# Mutating a minibinder against a Rieske protein

The starting design was a 65-residue, three-helix minibinder that sat against a Rieske (2Fe-2S) protein from Planctomycetota, mainly through its first helix. All structures and outcomes here are a model's predictions, plausible but untested by experiment.

Target sequence: MFLRPRRATKSGAMEMVAPYRVNELRPDSEGNWPPPFNFGGKPCMVVVTPDGEVLAFNAICTHLDCTVLYRPGESDIFCPCHNGVYDLHGRNISGPPPRPLEQYKVTLRGTPGQEEIIVSRSS

Starting binder sequence: QSESERVMYLKWKFYNAIAKHPKSEKIRQMIEELAQGDLNEAELEKLYRRMLKLLRELKKKEKKQ

The two are predicted to dock like this:
């Protein structure tokens, strides 16, 4: 208990509730995955693995300041600037990215299948 | 929605749209403009509108064929 820091204020945010729940993590009618949201001034993206694991990342490509995209049909995370590819655990697997995406901690809260998604910085 | 959130969303829309149509030299140049510049919201909106216009033109060429 004493090892868990309190939630930081907006200017130094350590965690936030994502603007969507688990049941909203799906492509829209045009096939677009939900857009990233602002977490501590960075775009935060959320993906779901084939095994149902909910993961969150800084969506800034580790090569350049491009925004990466989750591609459910390819089961990967794609940077369109120089065709960088990461796996669903944020590991760089193809192209210029020199290191994995920064990963955030995910806590699911509430009704199974409709959980709130709480993202926090790894400590 | 704050200005930084609008900028973030516009960037996502841009990259999401071009990921579906990655081959044009004009789109590649727009990627370089976005990646290299500290574009404000207004500049991003202009760039995004240019990209949408280009995509509409590409769709017209496809229908003509």
């Amino acid at each position: 208990m004493f090892l868990r820091p309190r939630r930081a204020t907006k200017s130094g945010a350590m965690e936030m509730v994502a603007p969507y729940r688990v049941n909203e993590l799906r492509p829209d009618s045009e096939g677009n995955w939900p857009p990233p949201f602002n977490f501590g001034g960075k775009p935060c993206m959320v993906v779901v693995t084939p095994d149902g694991e909910v993961l969150a990342f800084n969506a800034i490509c580790t090569h350049l300041d491009c925004t990466v995209l989750y591609r459910p049909g390819e089961s990967d995370i794609f940077c369109p600037c120089h065709n960088g590819v990461y796996d669903l655990h944020g590991r760089n697997i193809s192209g210029p990215p020199p290191r994995p995406l920064e990963q955030y901690k995910v806590t699911l809260r509430g009704t199974p299948g409709q959980e709130e998604i709480i993202v926090s910085r790894s400590s | 929605q704050s200005e930084s959130e609008r900028v973030m969303y516009l960037k996502w829309k841009f990259y999401n749209a071009i990921a579906k149509h990655p081959k044009s030299e004009k789109i590649r140049q727009m990627i370089e403009e976005l990646a290299q510049g500290d574009l404000n919201e207004a500049e991003l909106e202009k760039l995004y509108r240019r990209m949408l216009k280009l995509l509409r033109e590409l769709k017209k060429k496809e229908k003509k064929q």

Along binder helix 1, Glu5 and Met8 met the target around Asn38, while Tyr9 and Trp12 lay on a proline-rich target loop. Binder Tyr15, Ile18 and, from helix 2, Ile31 covered the area around target Pro80 and Cys81. Each variant was made from, and compared with, the best design so far, the incumbent.

## p.Ser4His, p.Trp12Ser and p.Lys20Glu

Before these mutations, binder Ser4 grazed target Asn38, Trp12 rested on target Asn32, Pro35 and Pro36, and Lys20 hydrogen-bonded to that same Asn32. Predicted affinity decreased sharply, and no reliable pose emerged. Aromatic rings stack well on prolines, so losing tryptophan was a plausible cause, though not an isolated one.

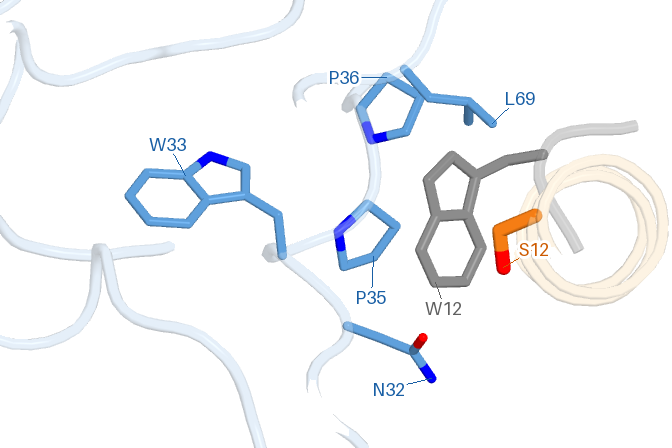
The p.Trp12Ser site, overlaid on the earlier pose, with the old side chain gray, the new one orange and target residues including Asn32, Pro35 and Pro36 blue. These views use one predicted model apiece and draw its polar contacts as dashes; only those that persist from model to model count as bonds in the text.

## p.Glu32Trp

Binder Glu32, which brushed target His82 from helix 2, became tryptophan. The variant came out behind in the prediction. Its placement was uncertain, perhaps because the rigid ring system fitted poorly beside the histidine.

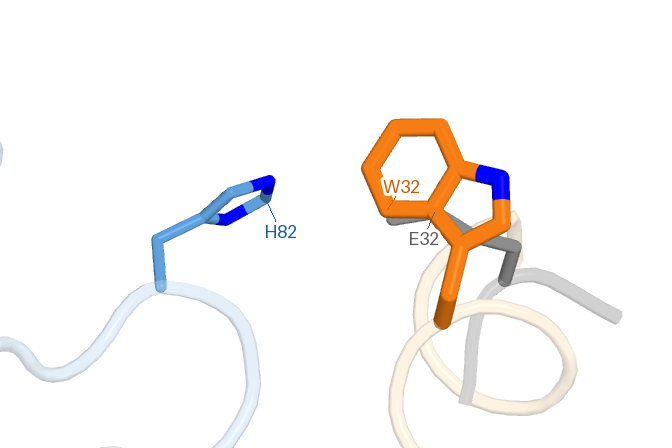
Binder p.Glu32Trp beside target His82.

## p.Glu5Ile, p.Asn16Gln, p.Lys20Glu and p.Glu32Phe

Binder Glu5 had leaned on target Asn38, and Lys20 had hydrogen-bonded to target Asn32. Binder Asn16 had skimmed target Asn32 and Leu69, as Glu32 had target His82. The modelled interaction got much weaker, leaving no dependable pose. Removing polar partners for the target's asparagines may have contributed.

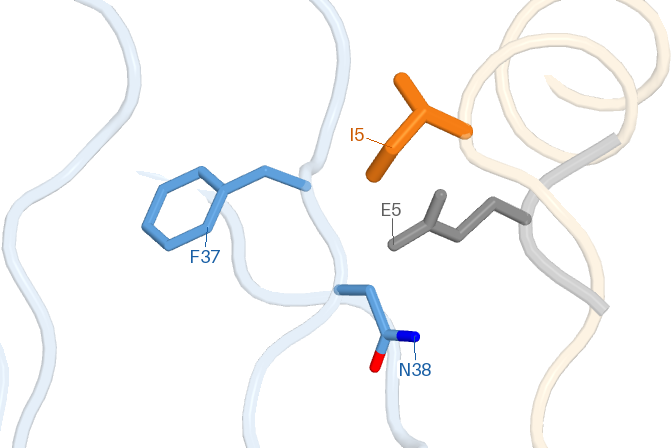
Binder p.Glu5Ile with target Phe37 and Asn38.

## p.Glu5Arg

This mutation reversed the charge of binder Glu5, next to target Asn38. The variant was expected to be a weaker binder. Arginine found no lasting partner, and binder Met8 lost contact with target Lys42, possibly because a positive charge was unwelcome near that lysine.

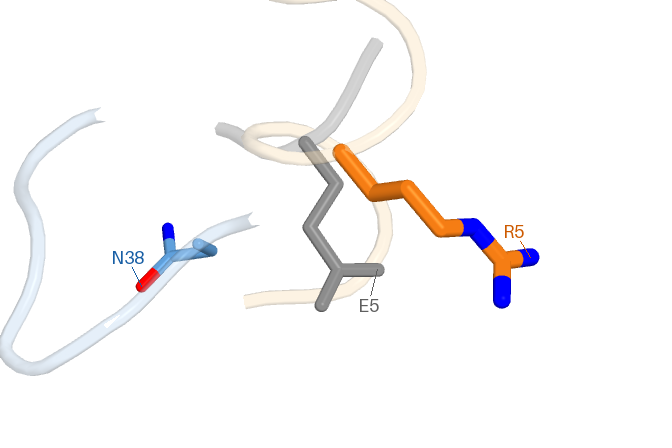
Binder p.Glu5Arg with target Asn38.

## p.Ile31Tyr

Tyrosine replaced binder Ile31, which sat against target Cys81. The variant fell far behind in the prediction and could not be placed reliably. The larger side chain probably lacked room between helix 2 and the target loop.

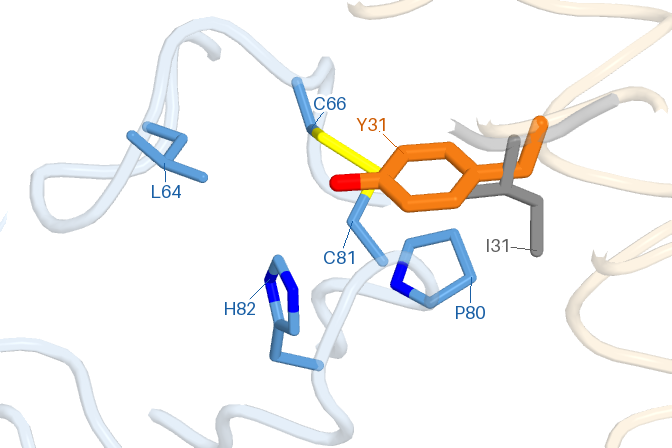
Binder p.Ile31Tyr among target Leu64, Cys66, Pro80, Cys81 and His82.

## p.Glu5Asp, p.Met8Lys, p.Asn16Gln and p.Ala19Leu

Binder Met8 had nestled against target Asn38, Lys42 and Pro43, sharing the asparagine with binder Glu5. Binder Asn16 and Ala19 had grazed target Leu69, the former also reaching target Asn32. Predicted affinity decreased greatly, and no convincing pose remained. One suspect was the exchange of a hydrophobic methionine for a positive charge near target Lys42.

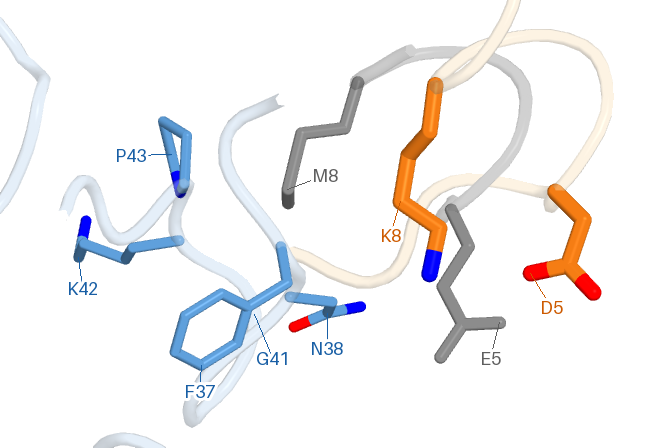
Binder p.Met8Lys and p.Glu5Asp with target Asn38, Lys42 and Pro43.

## p.Glu32Asn

Binder Glu32, in light contact with target His82, became a shorter, neutral asparagine. Predicted affinity was essentially unchanged, so the starting design remained the incumbent. The light contact persisted, suggesting that the charge mattered little. Binder Asn16 settled against target Asn32 and binder Lys20 hydrogen-bonded to the backbone of target Glu30, without evident benefit.

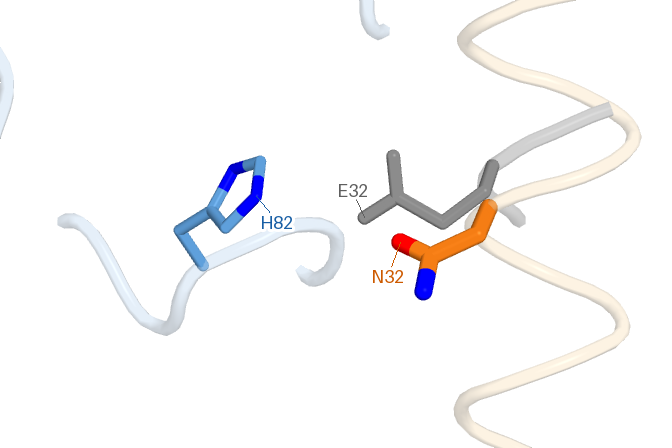
Binder p.Glu32Asn beside target His82.

## p.Ile31Ala, p.Glu45Arg and p.Leu47Ile

Binder Ile31 had pressed on target Cys81, whereas Glu45 and Leu47, on binder helix 3, had no stable target contacts. The variant came out ahead in the prediction, and all three mutations were carried forward.

Binder Ala31 still touched target Cys81, and binder Arg28, Glu32 and Ala35 now lay against target Cys81, His82 and Cys66, respectively. The small alanine probably let helix 2 settle closer. The helix 3 mutations stayed outside the interface, although they could have helped indirectly.

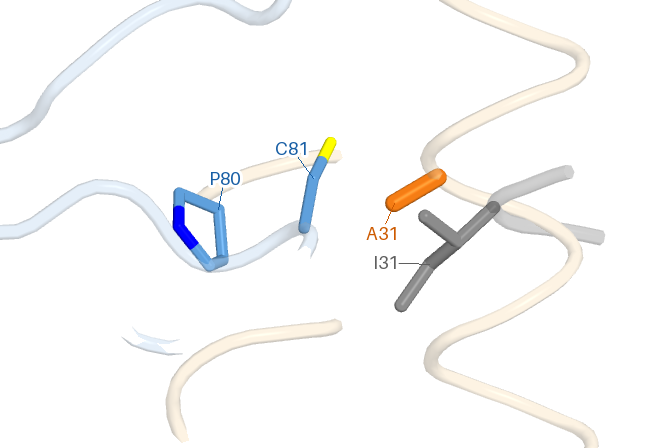
Binder p.Ile31Ala with target Pro80 and Cys81.

## p.Glu5Ala, p.Asn16Arg and p.Ala19Gly

In the incumbent, Glu5, Asn16 and Ala19 rested on target Asn38, Leu69 and Phe78, respectively. The modelled interaction got weaker. Binder Arg16 hydrogen-bonded to target Asn32, but Ala5 only grazed target Asn38, Gly19 only grazed target Pro80, and binder Tyr15 lost target Leu69. Reduced packing, and perhaps glycine's tendency to loosen helices, seemed to outweigh the new bond.

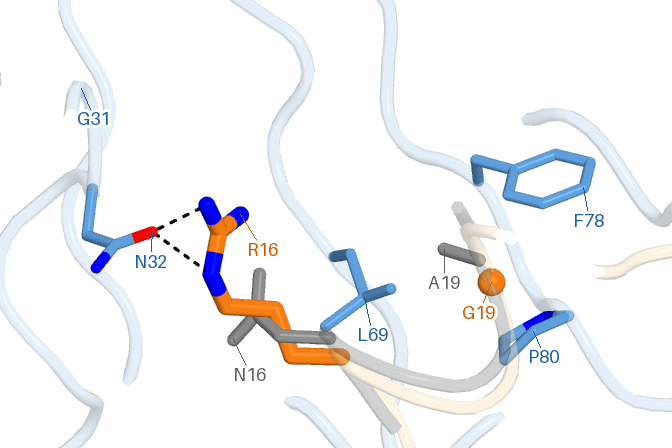
Binder p.Asn16Arg and p.Ala19Gly with target Asn32, Leu69, Phe78 and Pro80.

## p.Tyr15Arg

Arginine replaced binder Tyr15, which spanned target Cys66, Thr67, Leu69, Pro80 and Cys81. This variant was expected to be a much weaker binder, and it had no trustworthy pose. That uncharged, largely hydrophobic patch probably suited a flat aromatic ring far better than a flexible, charged chain.

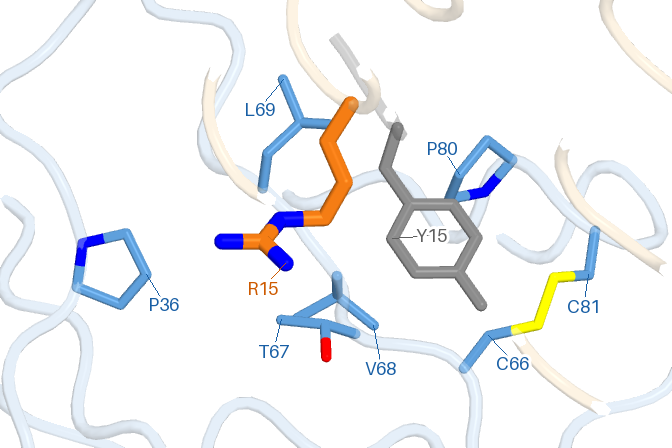
Binder p.Tyr15Arg among target Cys66, Thr67, Leu69, Pro80 and Cys81.

## p.Glu5Asp, p.Trp12Ile and p.Arg28Leu

Binder Trp12 had covered target Asn32, Pro35 and Pro36, while binder Glu5 and Arg28 met target Asn38 and Cys81, respectively. Predicted affinity decreased steeply, and the binder's position became uncertain. Isoleucine is hydrophobic but offers prolines no aromatic face, which may have mattered alongside the other mutations.

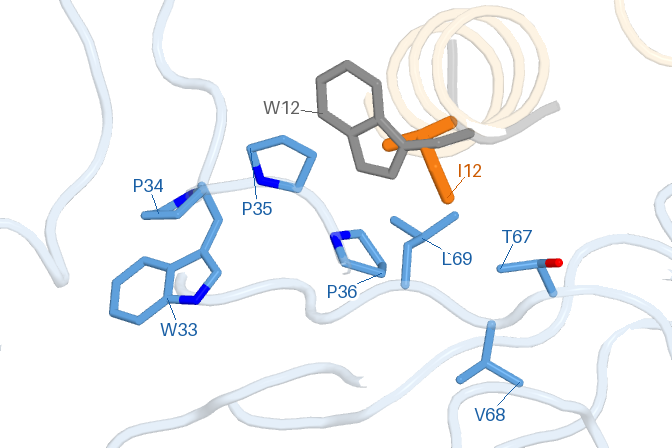
Binder p.Trp12Ile with target Trp33, Pro34, Pro35 and Pro36.

## p.Ser4Phe

Binder Ser4, which scarcely reached target Asn38 from the start of helix 1, became phenylalanine. The modelled interaction got stronger, making this variant the incumbent.

The ring lay across target Asn38, Gly41 and Lys42. Binder Met8 exchanged target Lys42 for Pro36, and binder Trp12 gained a hydrogen bond to the backbone of target Trp33. Phenylalanine likely extended the interface over surface that serine could not cover, since even glycine and the stem of a lysine can support a ring.

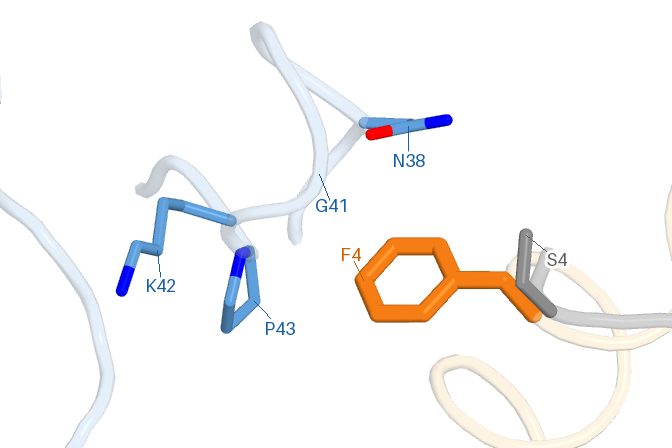
Binder p.Ser4Phe with target Asn38, Gly41, Lys42 and Pro43.

## p.Phe4Tyr, p.Trp12Glu, p.Ala19Tyr and p.Ala31Ile

Binder Phe4 had covered target Asn38, Gly41 and Lys42, and Trp12 the target loop from Asn32 to Pro36. Binder Ala19 and Ala31 had met target Phe78 and Cys81, respectively. The prediction put this variant far behind, without a settled pose. A charge against the prolines or crowding at either alanine site could have been responsible.

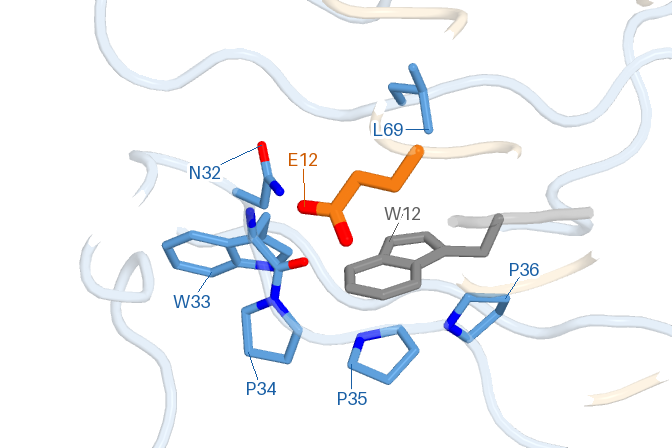
Binder p.Trp12Glu, overlaid on the earlier pose, with target Asn32 through Pro36 and Leu69.

## p.Phe4Leu, p.Met8Val and p.Asn16Ala

These mutations shortened binder Phe4, on target Asn38, Gly41 and Lys42; binder Met8, on target Pro36, Phe37, Asn38 and Pro43; and binder Asn16, on target Asn32 and Leu69. Predicted affinity decreased.

Binder Val8 kept methionine's partners, but Leu4 and Ala16 made only glancing contacts. Binder Glu5 and Trp12 lost their hydrogen bonds to target Asn38 and Trp33, and the tryptophan also left target Pro34. The smaller side chains may together have seated helix 1 less snugly.

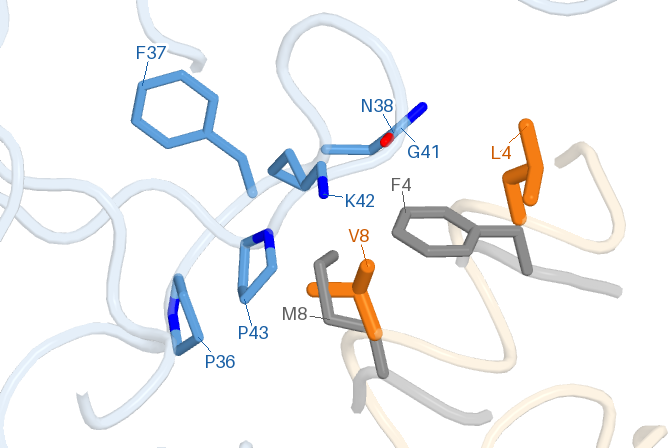
Binder p.Met8Val and p.Phe4Leu with target Pro36 through Asn38 and Gly41 through Pro43.

## p.Tyr9Ile, p.Lys20Gln and p.Ala35Asn

Binder Tyr9 had lain on target Pro35, Lys20 had hydrogen-bonded to target Asn32, and Ala35 had touched target Asp65 and Cys66. The modelled interaction got far weaker.

Binder Ile9 retained the proline contact, but Gln20 lacked the hydrogen bond and Asn35 kept only target Cys66. Binder Trp12 lost target Trp33 and Pro34, and binder Asn16 lost target Asn32. Although binder Ile18 regained target Pro80, a looser fit along the proline-rich loop may have dominated.

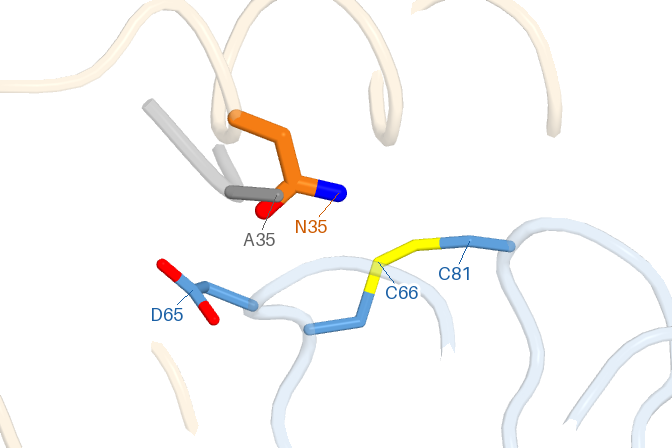
Binder p.Ala35Asn with target Asp65, Cys66 and Cys81.

## p.Lys60Ala

Alanine replaced binder Lys60, a helix 3 residue with no persistent target contact. The variant came out level in the prediction and was not kept. Alanine also stayed clear of the target, which probably explained the indifference.

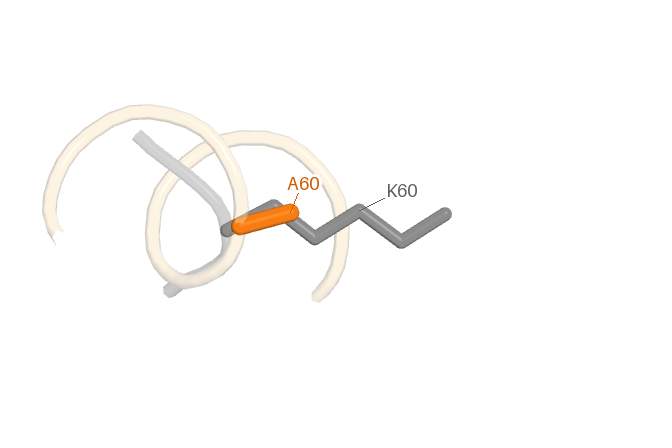
Binder p.Lys60Ala, with no target residue near enough to draw.

## p.Arg28Lys, p.Met30Tyr, p.Glu32Met and p.Leu52Lys

Binder Arg28 had rested on target Cys81 and His82, and binder Glu32 had touched and hydrogen-bonded to that histidine. Binder Met30 and Leu52 had no regular target partners. Predicted affinity increased greatly, and all four mutations were kept.

Binder Lys28 preserved arginine's contacts and added a hydrogen bond to target Asn83. Binder Met32 gave up glutamate's hydrogen bond but lay against both target His82 and Leu64, a hydrophobic neighbour suited to its flexible, nonpolar chain. These contacts plausibly explained the gain, though no mutation was isolated, and binder Tyr30 and Lys52, still outside the interface, might have affected the fold.

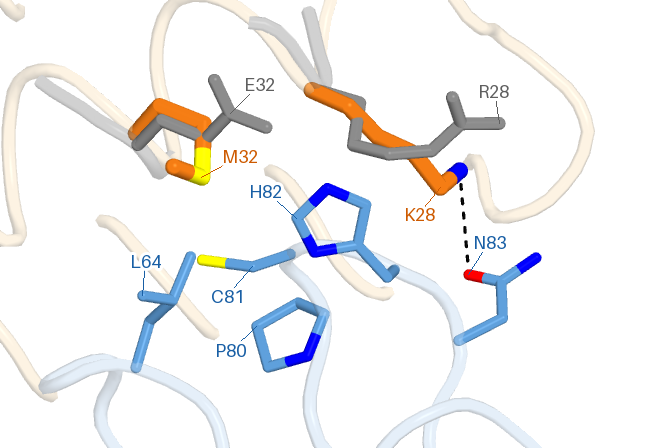
Binder p.Arg28Lys and p.Glu32Met with target Leu64, Cys81, His82 and Asn83.

## The final design and what the target favored

That variant was the best overall and was expected to be a much stronger binder than the starting design, with a confidently modelled interface. It carried p.Ser4Phe, p.Arg28Lys, p.Met30Tyr, p.Ile31Ala, p.Glu32Met, p.Glu45Arg, p.Leu47Ile and p.Leu52Lys.

Final binder sequence: QSEFERVMYLKWKFYNAIAKHPKSEKIKQYAMELAQGDLNEAELRKIYRRMKKLLRELKKKEKKQ

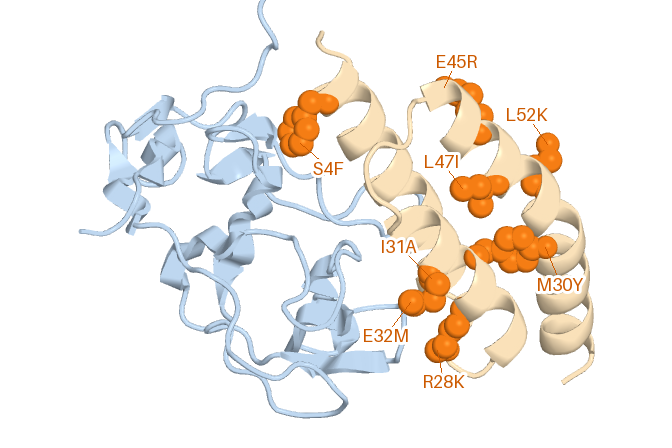
The final complex, with the target pale blue, the binder pale orange and side chains that differ from the start as orange spheres.

On binder helix 1, the predictions favored an aromatic and hydrophobic face: Phe4 over target Asn38, Gly41 and Lys42, Met8 beside it, Tyr9 and Trp12 on the target's proline-rich loop, and Tyr15 on the patch around target Leu69 and Pro80. Single mutations supported Phe4 and Tyr15, while evidence for the others came from combinations. Binder Glu5, Asn16 and Lys20 supplied polar partners for target Asn38 and Asn32.

On binder helix 2, the predictions favored small Ala31 and Ala35 against target Cys81 and Cys66, with the longer Lys28 and Met32 reaching target Asn83 and Leu64, all judged in combinations. Helix 3 made no steady contact. The clearest things to avoid in the binder, each unfavorable alone in the predictions, were arginine at position 5 or 15, tyrosine at 31 and tryptophan at 32.